Student: The target is the pectate lyase-like adhesive domain-containing protein from Lactobacillus johnsonii, and this is its sequence: MNAIQNGTTTTINVAKNLNLADQTDSTYTETHIKNTCNIVIQSDNPEEKRTIDFSGYSFDMNTQNSVTFKDLNIYARSYWGLVYNAGGYTVDNVNFTGSQLIYTKPSINSTLAFKNTITANSVSFYVGPLDGKTRATQQNGEQQILQFEGGTHQIIFDENSNVTLTTEDANALEIDGGTTTLDVKEG
The starting binder is a minibinder of 69 residues: LLRLDLLLSRRGDSYEFTLPADIRSRITIEEVSANTFRVRLVEWDGGRRRERVYDVDVDRRRRRRRRRR

Co-folded model of the target and the binder:
């Protein structure tokens, strides 16, 4: 497989609050948005955070692409996380509520940057089809905010960042293997 | 002062780090063996670099309670 050289960035300006409620019929299934370029999703007005409920969607960034969320209030119900396997991930002035902010499989390397004010709350909720079927994935507050199963990761806290990560009954960061470096800039 | 509550998560093996905001710092958490992580804390204060290193033993069976996939 050839590495994709990526100089193209798709920017999505959010002009109103959006709800992407979309769930599969399975007991729990994430809908992965396959990504071939860098993505920036931001409010059309930095002084007015638009709200996006991503429902069960997640972004699979194919390890070479980056994703940026800027000036948003985000809800997400993807069990493993809103962002999968991203090589780069920037969160800038975002309030997040839901499952995990990022999850990476073993052997995935990433750089995560926090900028300005970020709050992320991992909360318990029912994860499964809305059709009344009884099979549900347990969500007893076991989800973290950040989870790396392995690989090499860097988390950069920009000098202007103010980051609060909150879970119900778990940890903010889970490292199951590999090497993770947290860089805190003077500010 | 930047307060950063980060936990290295294993069942029963949580760790909390507080990092001052007025100096640059770096934490490296490296898996050095199947049951051991090496934690390296580096701080730069007025051009002076200080480093502390220690090993943390962990239980790797925590994954058995997570959802498949």
């Amino acid at each position: 497989m050839n590495a994709i050289q990526n100089g193209t960035t798709t920017t999505i300006n959010v002009a109103k609050n959006l709800n992407l409620a979309d769930q599969t019929d399975s007991t729990y299934t994430e809908t992965h948005i396959k990504n071939t370029c860098n993505i920036v999703i931001q409010s059309d007005n930095p002084e007015e955070k638009r709200t996006i409920d991503f429902s069960g969607y997640s972004f699979d960034m194919n390890t070479q692409n980056s994703v940026t969320f800027k000036d948003l209030n985000i809800y997400a119900r993807s069990y493993w996380g809103l962002v999968y396997n991203a090589g780069g991930y920037t969160v800038d002035n975002v309030n997040f509520t839901g499952s995990q902010l990022i999850y990476t499989k073993p052997s995935i390397n990433s750089t995560l940057a926090f900028k300005n004010t970020i709050t992320a709350n991992s909360v318990s909720f029912y994860v499964g089809p809305l059709d009344g079927k009884t099979r549900a994935t347990q969500q007893n507050g076991e989800q973290q905010i950040l989870q790396f199963e392995g690989g090499t990761h860097q988390i950069i806290f920009d000098e202007n960042s103010n980051v609060t990560l909150t879970t119900e009954d778990a940890n903010a960061l889970e490292i199951d293997g590999g090497t993770t470096t947290l860089d805190v800039k003077e500010g | 002062l930047l307060r950063l509550d980060l936990l290295l998560s294993r069942r029963g093996d949580s760790y909390e780090f507080t990092l001052p905001a007025d100096i640059r710092s770096r934490i490296t958490i490296e898996e050095v063996s199947a049951n051991t992580f090496r934690v390296r804390l580096v701080e730069w204060d007025g051009g002076r670099r200080r480093e502390r290193v220690y090993d943390v033993d962990v239980d790797r069976r925590r994954r058995r309670r997570r959802r498949r996939r």
What does the binding site look like?

Tutor: The target offers strands and loops with a greasy core: F157, V163, L165, L173, I175, L182 and V184. Acidic residues surround it, including E142, E149, E174, D176 and D183, with K185 as a positive exception. In the starting model, the binder's strand 1 lays leucines on the greasy part, with L4 against F157 and L8 against I175. Its strand 3 pairs backbone to backbone with the target's T180, L182 and V184. Binder R26 forms a salt bridge with target D183, and R10 forms one with D176. Keep in mind that nothing here is measured: the structures are modelled, and each verdict comes from how a prediction model rates the interface, not from a laboratory test.

Student: The first design makes four swaps together: L7V in strand 1, F37G in strand 4, and R62K and R66Y in the arginine-rich tail. How does it do?

Tutor: It is predicted to be strongly harmful, so the start remains the best design so far. Before the swaps, binder L7 rests on target N171, F37 covers G177, and R66 reaches W80, Q144 and E174; R62 has no steady partner. The new model is too uncertain to show what replaces these contacts. F37G removes an aromatic ring and R66Y a positive charge, which may both hurt, but the four swaps can't be separated.

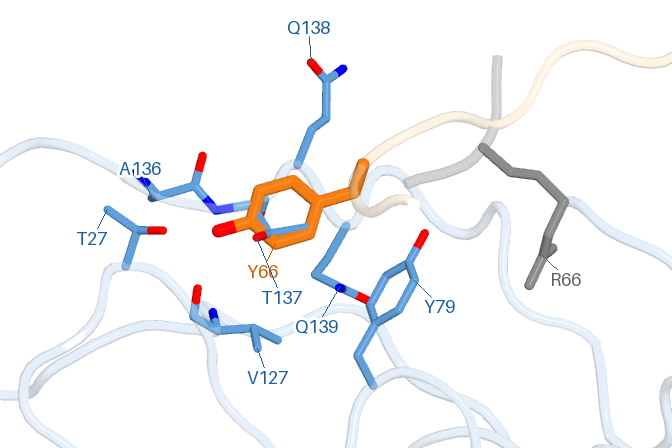
Close-up of R66Y, with the old side chain in gray, the new one in orange and target residues, including Y79 and Q138, in blue. Only one of the repeated predictions is pictured each time, with dashes for its possible hydrogen bonds; the text goes by what most predictions agree on, which may be fewer bonds.

Student: Next, a single swap in strand 3 of the binder: S25A.

Tutor: This one is predicted to be harmless, and the best design so far doesn't change. Binder residue 25 meets target V184 through a backbone-to-backbone hydrogen bond, which is there before and after. The likely reason is that the swap changes only a small side chain, while the backbone does the work.

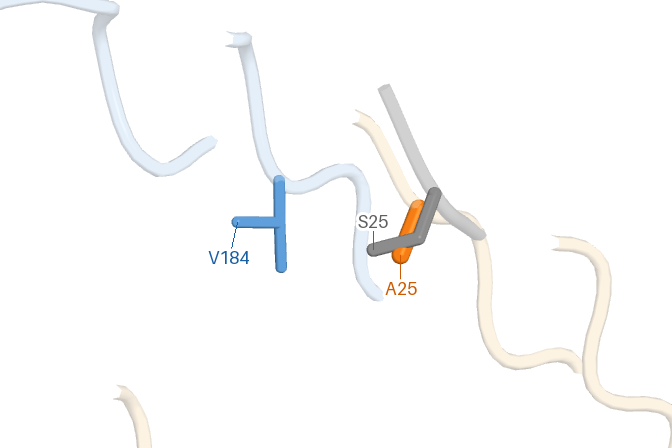
Close-up of S25A beside target V184.

Student: And L4V, in strand 1?

Tutor: Also harmless, by the prediction, so it isn't carried forward. L4 leans on target F157; V4 settles on L173 and L182 instead, while the neighboring binder residue L2 picks up V163. Valine is smaller but still greasy, which probably lets it find another home on this greasy surface.

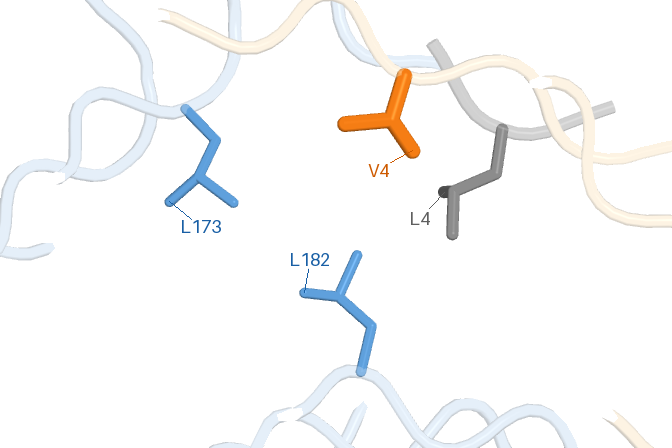
Close-up of L4V with target L173 and L182.

Student: What about R67K, out in the tail?

Tutor: Harmless again in the prediction, and the starting design is still the one to beat. R67 lies against target Y79, whereas K67 only brushes W80, Y103 and E149. The positive charge is kept, which may be enough at a position with such loose contacts.

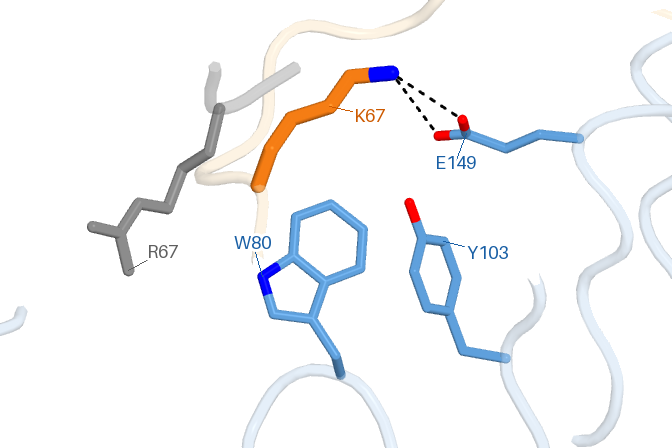
Close-up of R67K near target W80, Y103 and E149.

Student: Now R67K returns with company: L8I in strand 1, S25G in strand 3 and R60W in the tail.

Tutor: That combination is predicted to be harmful and is dropped. L8 normally covers target I175, S25 pairs with V184 through its backbone, and R60 hydrogen-bonds to the backbone of D176. The new contacts can't be read reliably. R67K is harmless alone, so suspicion falls on the other three or on the mixture, without singling one out.

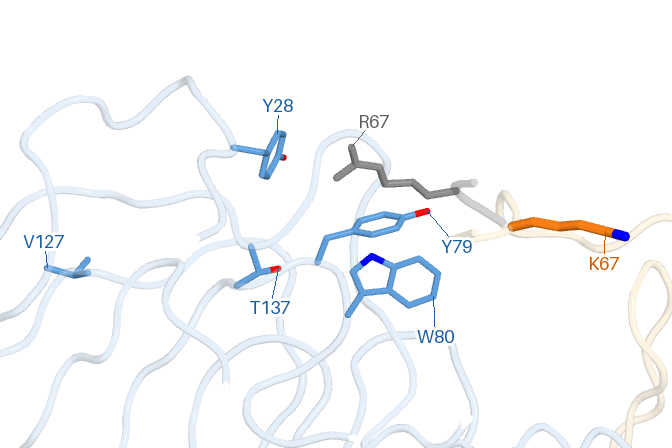
Close-up of R67K with target Y79 and W80 among the residues drawn.

Student: Then four others: S9F in a loop, S25R and I27T in strand 3, and F37W in strand 4.

Tutor: Harmful, according to the prediction, so the best design so far stays put. S9 has only glancing contact with target E174 and I175. S25 and I27 pair through their backbones with V184 and L182, and F37 sits on G177. The variant's own contacts are unclear. I27T trades a greasy side chain for a more polar one, a plausible cost, but the blame can't be divided.

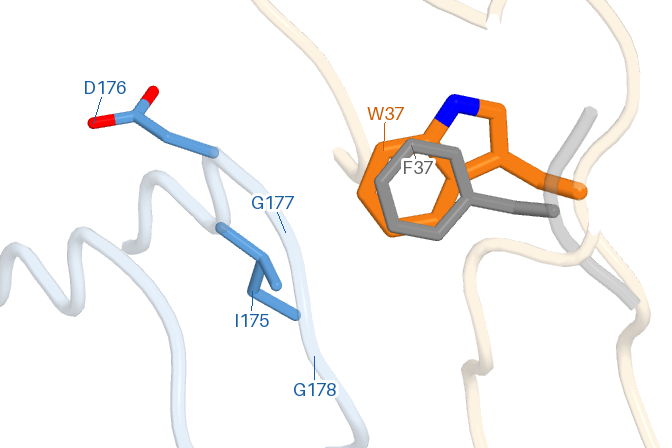
Close-up of F37W beside target I175, D176, G177 and G178.

Student: The next design has L2A in strand 1 plus R60K, R63K and R67H in the tail.

Tutor: The set is predicted to be harmless, and none of it is kept. A2 loses a light touch on target V184, K60 loses the hydrogen bond to D176's backbone, and H67 only grazes Y79 and W80. The salt bridge from binder R10 to D176 goes too. In return, K63 forms a salt bridge with E174, and L4 reaches L173. These gains may offset the losses.

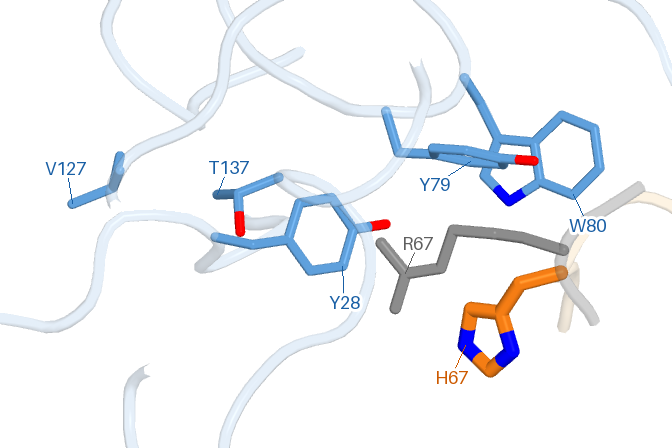
Close-up of R67H with target Y79 and W80 among the residues drawn.

Student: A21Q is a single swap in the loop before strand 3. What happens there?

Tutor: It is predicted to be helpful, and it becomes the best design so far. Residue 21 already shares a backbone-to-backbone hydrogen bond with target G187. Q21 keeps that, and its side chain adds a hydrogen bond to the backbone of S161. A longer, polar side chain probably explains the gain, even though R10's salt bridge with D176 is lost in this model.

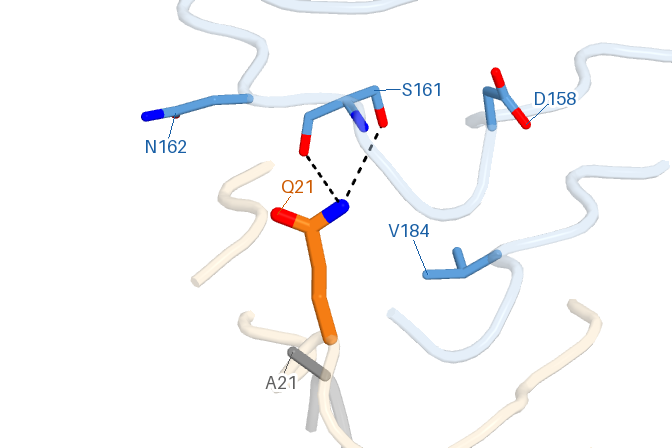
Close-up of A21Q with target S161 and V184 among the residues drawn.

Student: With A21Q in place, try I27S in strand 3.

Tutor: Strongly harmful, the prediction says, so A21Q alone is carried on. I27 pairs with target L182 through its backbone, and after the swap no trustworthy contacts remain to compare. Serine is small and polar, so the loss of a greasy side chain is the likely problem.

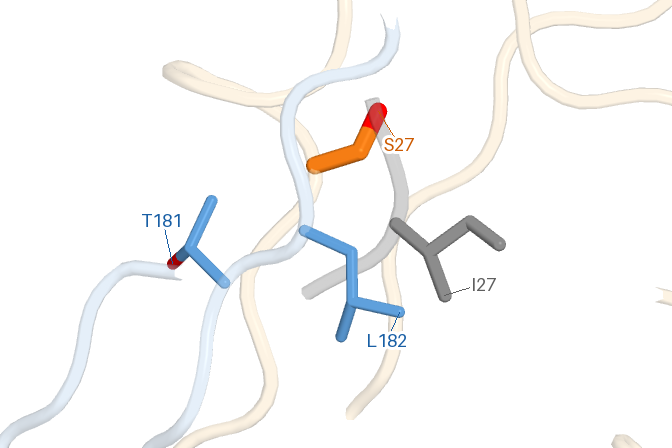
Close-up of I27S beside target T181 and L182.

Student: What of D5Q and L6F in strand 1, Q21L in the loop and R26F in strand 3, all at once?

Tutor: Together they are predicted to be strongly harmful, and they are set aside. D5 touches target N171 and pairs with A172 and L173 by backbone; L6 covers L173 and I175; Q21 bonds to S161 and G187; R26 holds a salt bridge with D183. The replacements' contacts are unresolved. R26F and D5Q both discard a charge, and that may matter, but no swap is tested apart.

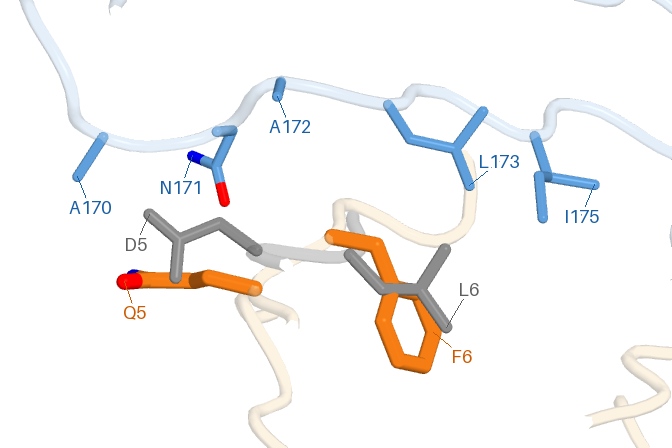
Close-up of D5Q and L6F near target N171, L173 and I175.

Student: R11Y is next, in the loop after strand 1.

Tutor: It is predicted to be very helpful, and the best design so far now carries A21Q and R11Y. Oddly, neither R11 nor Y11 has a steady contact with the target. The contacts therefore don't explain the gain, and it's better to leave the cause open.

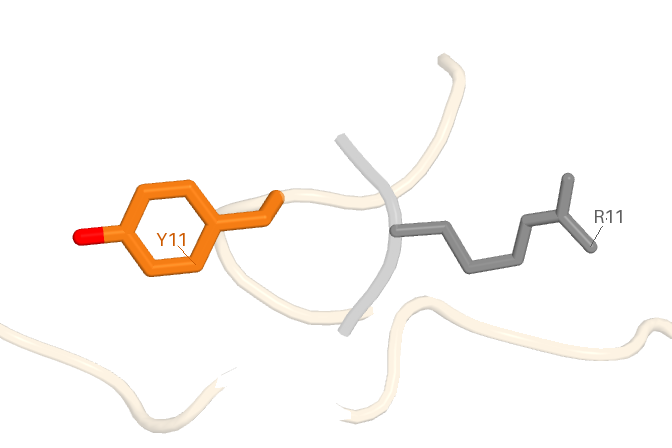
Close-up of R11Y, where no target residue is close enough to be drawn.

Student: On that background, combine D5E in strand 1, S25A in strand 3, and R63H and R66K in the tail.

Tutor: The prediction calls this strongly harmful, so nothing is kept. E5 holds its backbone pairing with target A172 and L173 but loses N171, and A25 still pairs with V184. H63 finds no steady partner, just like R63, and K66 trades a faint touch on W80 for one on E142. Q21 also loses its bonds to S161 and G187, which may contribute. Which swap causes that isn't clear.

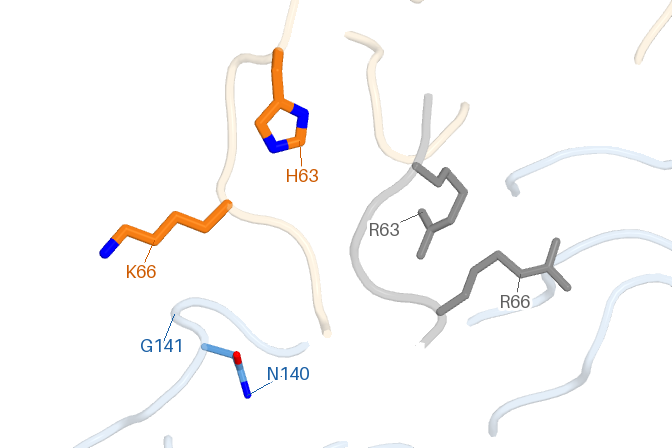
Close-up of R66K and R63H with target N140 and G141.

Student: Now L8V alone, in strand 1.

Tutor: It is predicted to be harmful, and L8 stays. Leucine sits firmly on target I175, while V8 only skims it. The shorter side chain probably covers less of that greasy residue.

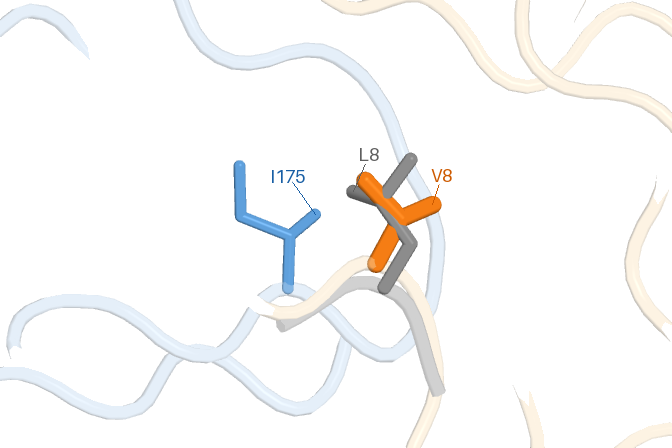
Close-up of L8V beside target I175.

Student: S25A was harmless on the starting design. Is it still, by itself, with A21Q and R11Y present?

Tutor: No, here it is predicted to be strongly harmful, and S25 is retained. The backbone pairing with target V184 survives and L2 even gains V184, but D5 loses N171, and Q21 loses S161 and G187. Those losses away from the swap may account for the drop. The same swap can thus fare differently on a different background, and it could have weighed on the previous S25A combination too.

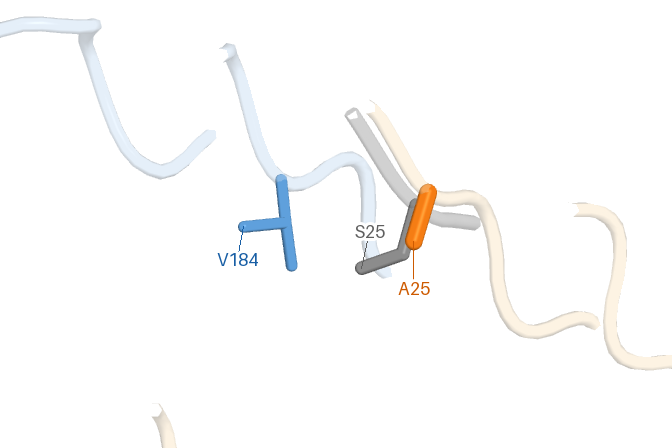
Close-up of S25A beside target V184.

Student: Next come D22G in the loop, S25V in strand 3, and R68Y and R69H at the tail's end.

Tutor: This set is predicted to be strongly harmful and goes no further. D22 has slight contact with target E186, S25 pairs with V184 by backbone, R68 lies on W80, and R69 has no steady partner. The new arrangement is too uncertain to interpret. Two arginines are lost near an acidic target surface, a possible cost, but the swaps can't be told apart.

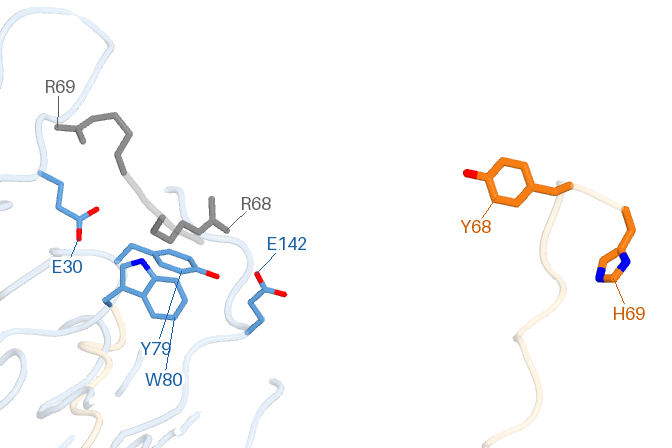
Close-up of R68Y and R69H with target W80 and E142 among the residues drawn.

Student: If valine is too short at position 8, how about the bulkier L8F?

Tutor: That is predicted to be harmful too, so leucine remains. F8 has only a light touch on target I175 and D176. Nearby, L4 lets go of L173 and L6 of I175, though Q21 gains V184. Phenylalanine is probably too bulky here, just as valine seems too small.

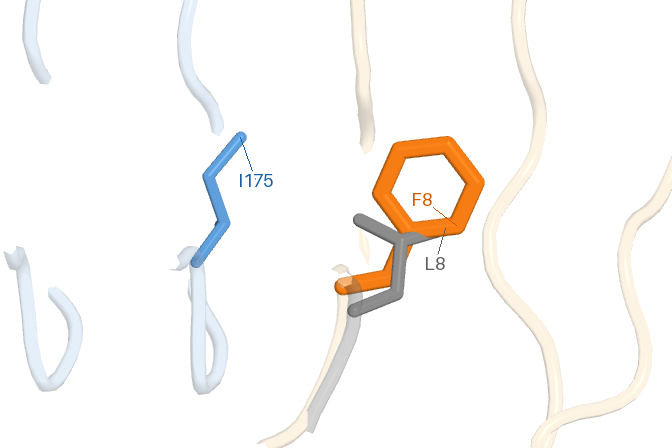
Close-up of L8F beside target I175.

Student: Back in the tail, what does R66P do?

Tutor: It is predicted to be harmless, and the best design so far is unchanged. R66 merely grazes target W80, and P66 merely grazes N140. Meanwhile R67 takes up W80 and a salt bridge with E174, so a neighboring arginine may cover for the lost charge.

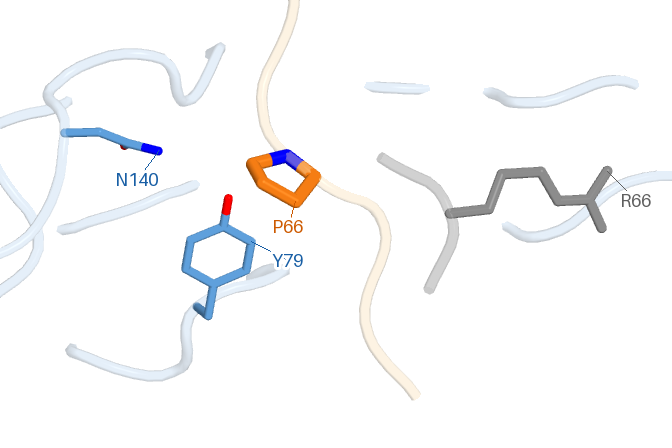
Close-up of R66P with target Y79 and N140.

Student: One more combination: L6I in strand 1, I23G in the loop, and S25A and I27L in strand 3.

Tutor: It is predicted to be helpful, and all four swaps join the best design so far. I6 still covers target L173 and I175, G23 keeps its light contacts, and A25 and L27 keep their backbone pairing with V184 and L182. Yet L4 loses L173, Q21 loses S161 and G187, and R26 now sits near the like-charged K185. The contacts don't explain the gain, and no single swap can claim it.

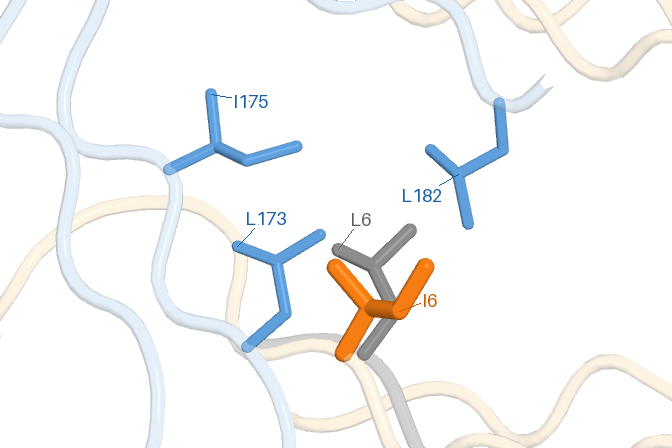
Close-up of L6I with target L173, I175 and L182.

Student: So which design ends up on top?

Tutor: The last one, carrying L6I, R11Y, A21Q, I23G, S25A and I27L. It is predicted to be far better than the start, with a confidently modelled interface: LLRLDILLSRYGDSYEFTLPQDGRARLTIEEVSANTFRVRLVEWDGGRRRERVYDVDVDRRRRRRRRRR

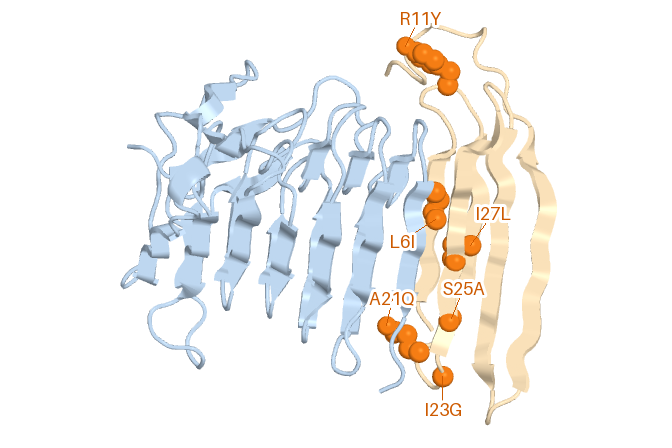
The whole final complex, with the target in pale blue, the binder in pale orange and the side chains that differ from the start as orange spheres.

Student: What does this target want from a binder, then?

Tutor: The predictions favor a greasy strand 1 against target F157, L165, L173 and I175. Position 8 is the strictest there: leucine beats both valine and phenylalanine in single swaps. Position 4 accepts valine, and position 6 accepts isoleucine as part of a helpful set.

In strand 3, they favor keeping the backbone pairing with T180, L182 and V184, with a greasy residue at 27. Serine there is strongly harmful alone, while leucine belongs to the helpful set. Position 25 depends on its surroundings, since alanine is harmless, harmful or part of a gain according to background.

Charge should oppose charge. In the final model, R10 reaches E149, E174 and D176, and R26 reaches D183. R10 is never swapped, and R26F appears only in a harmful mixture, so their importance is inferred. The tail is forgiving: R67K and R66P are each harmless alone.

Glutamine at 21 and tyrosine at 11 are each favored as single swaps, though Q21's bonds are absent from the final model and Y11's benefit is unexplained. What to avoid is a polar residue at 27 or a poorly sized one at 8. It also seems wise to be wary of changing D5 or F37, whose swaps appear only in harmful combinations.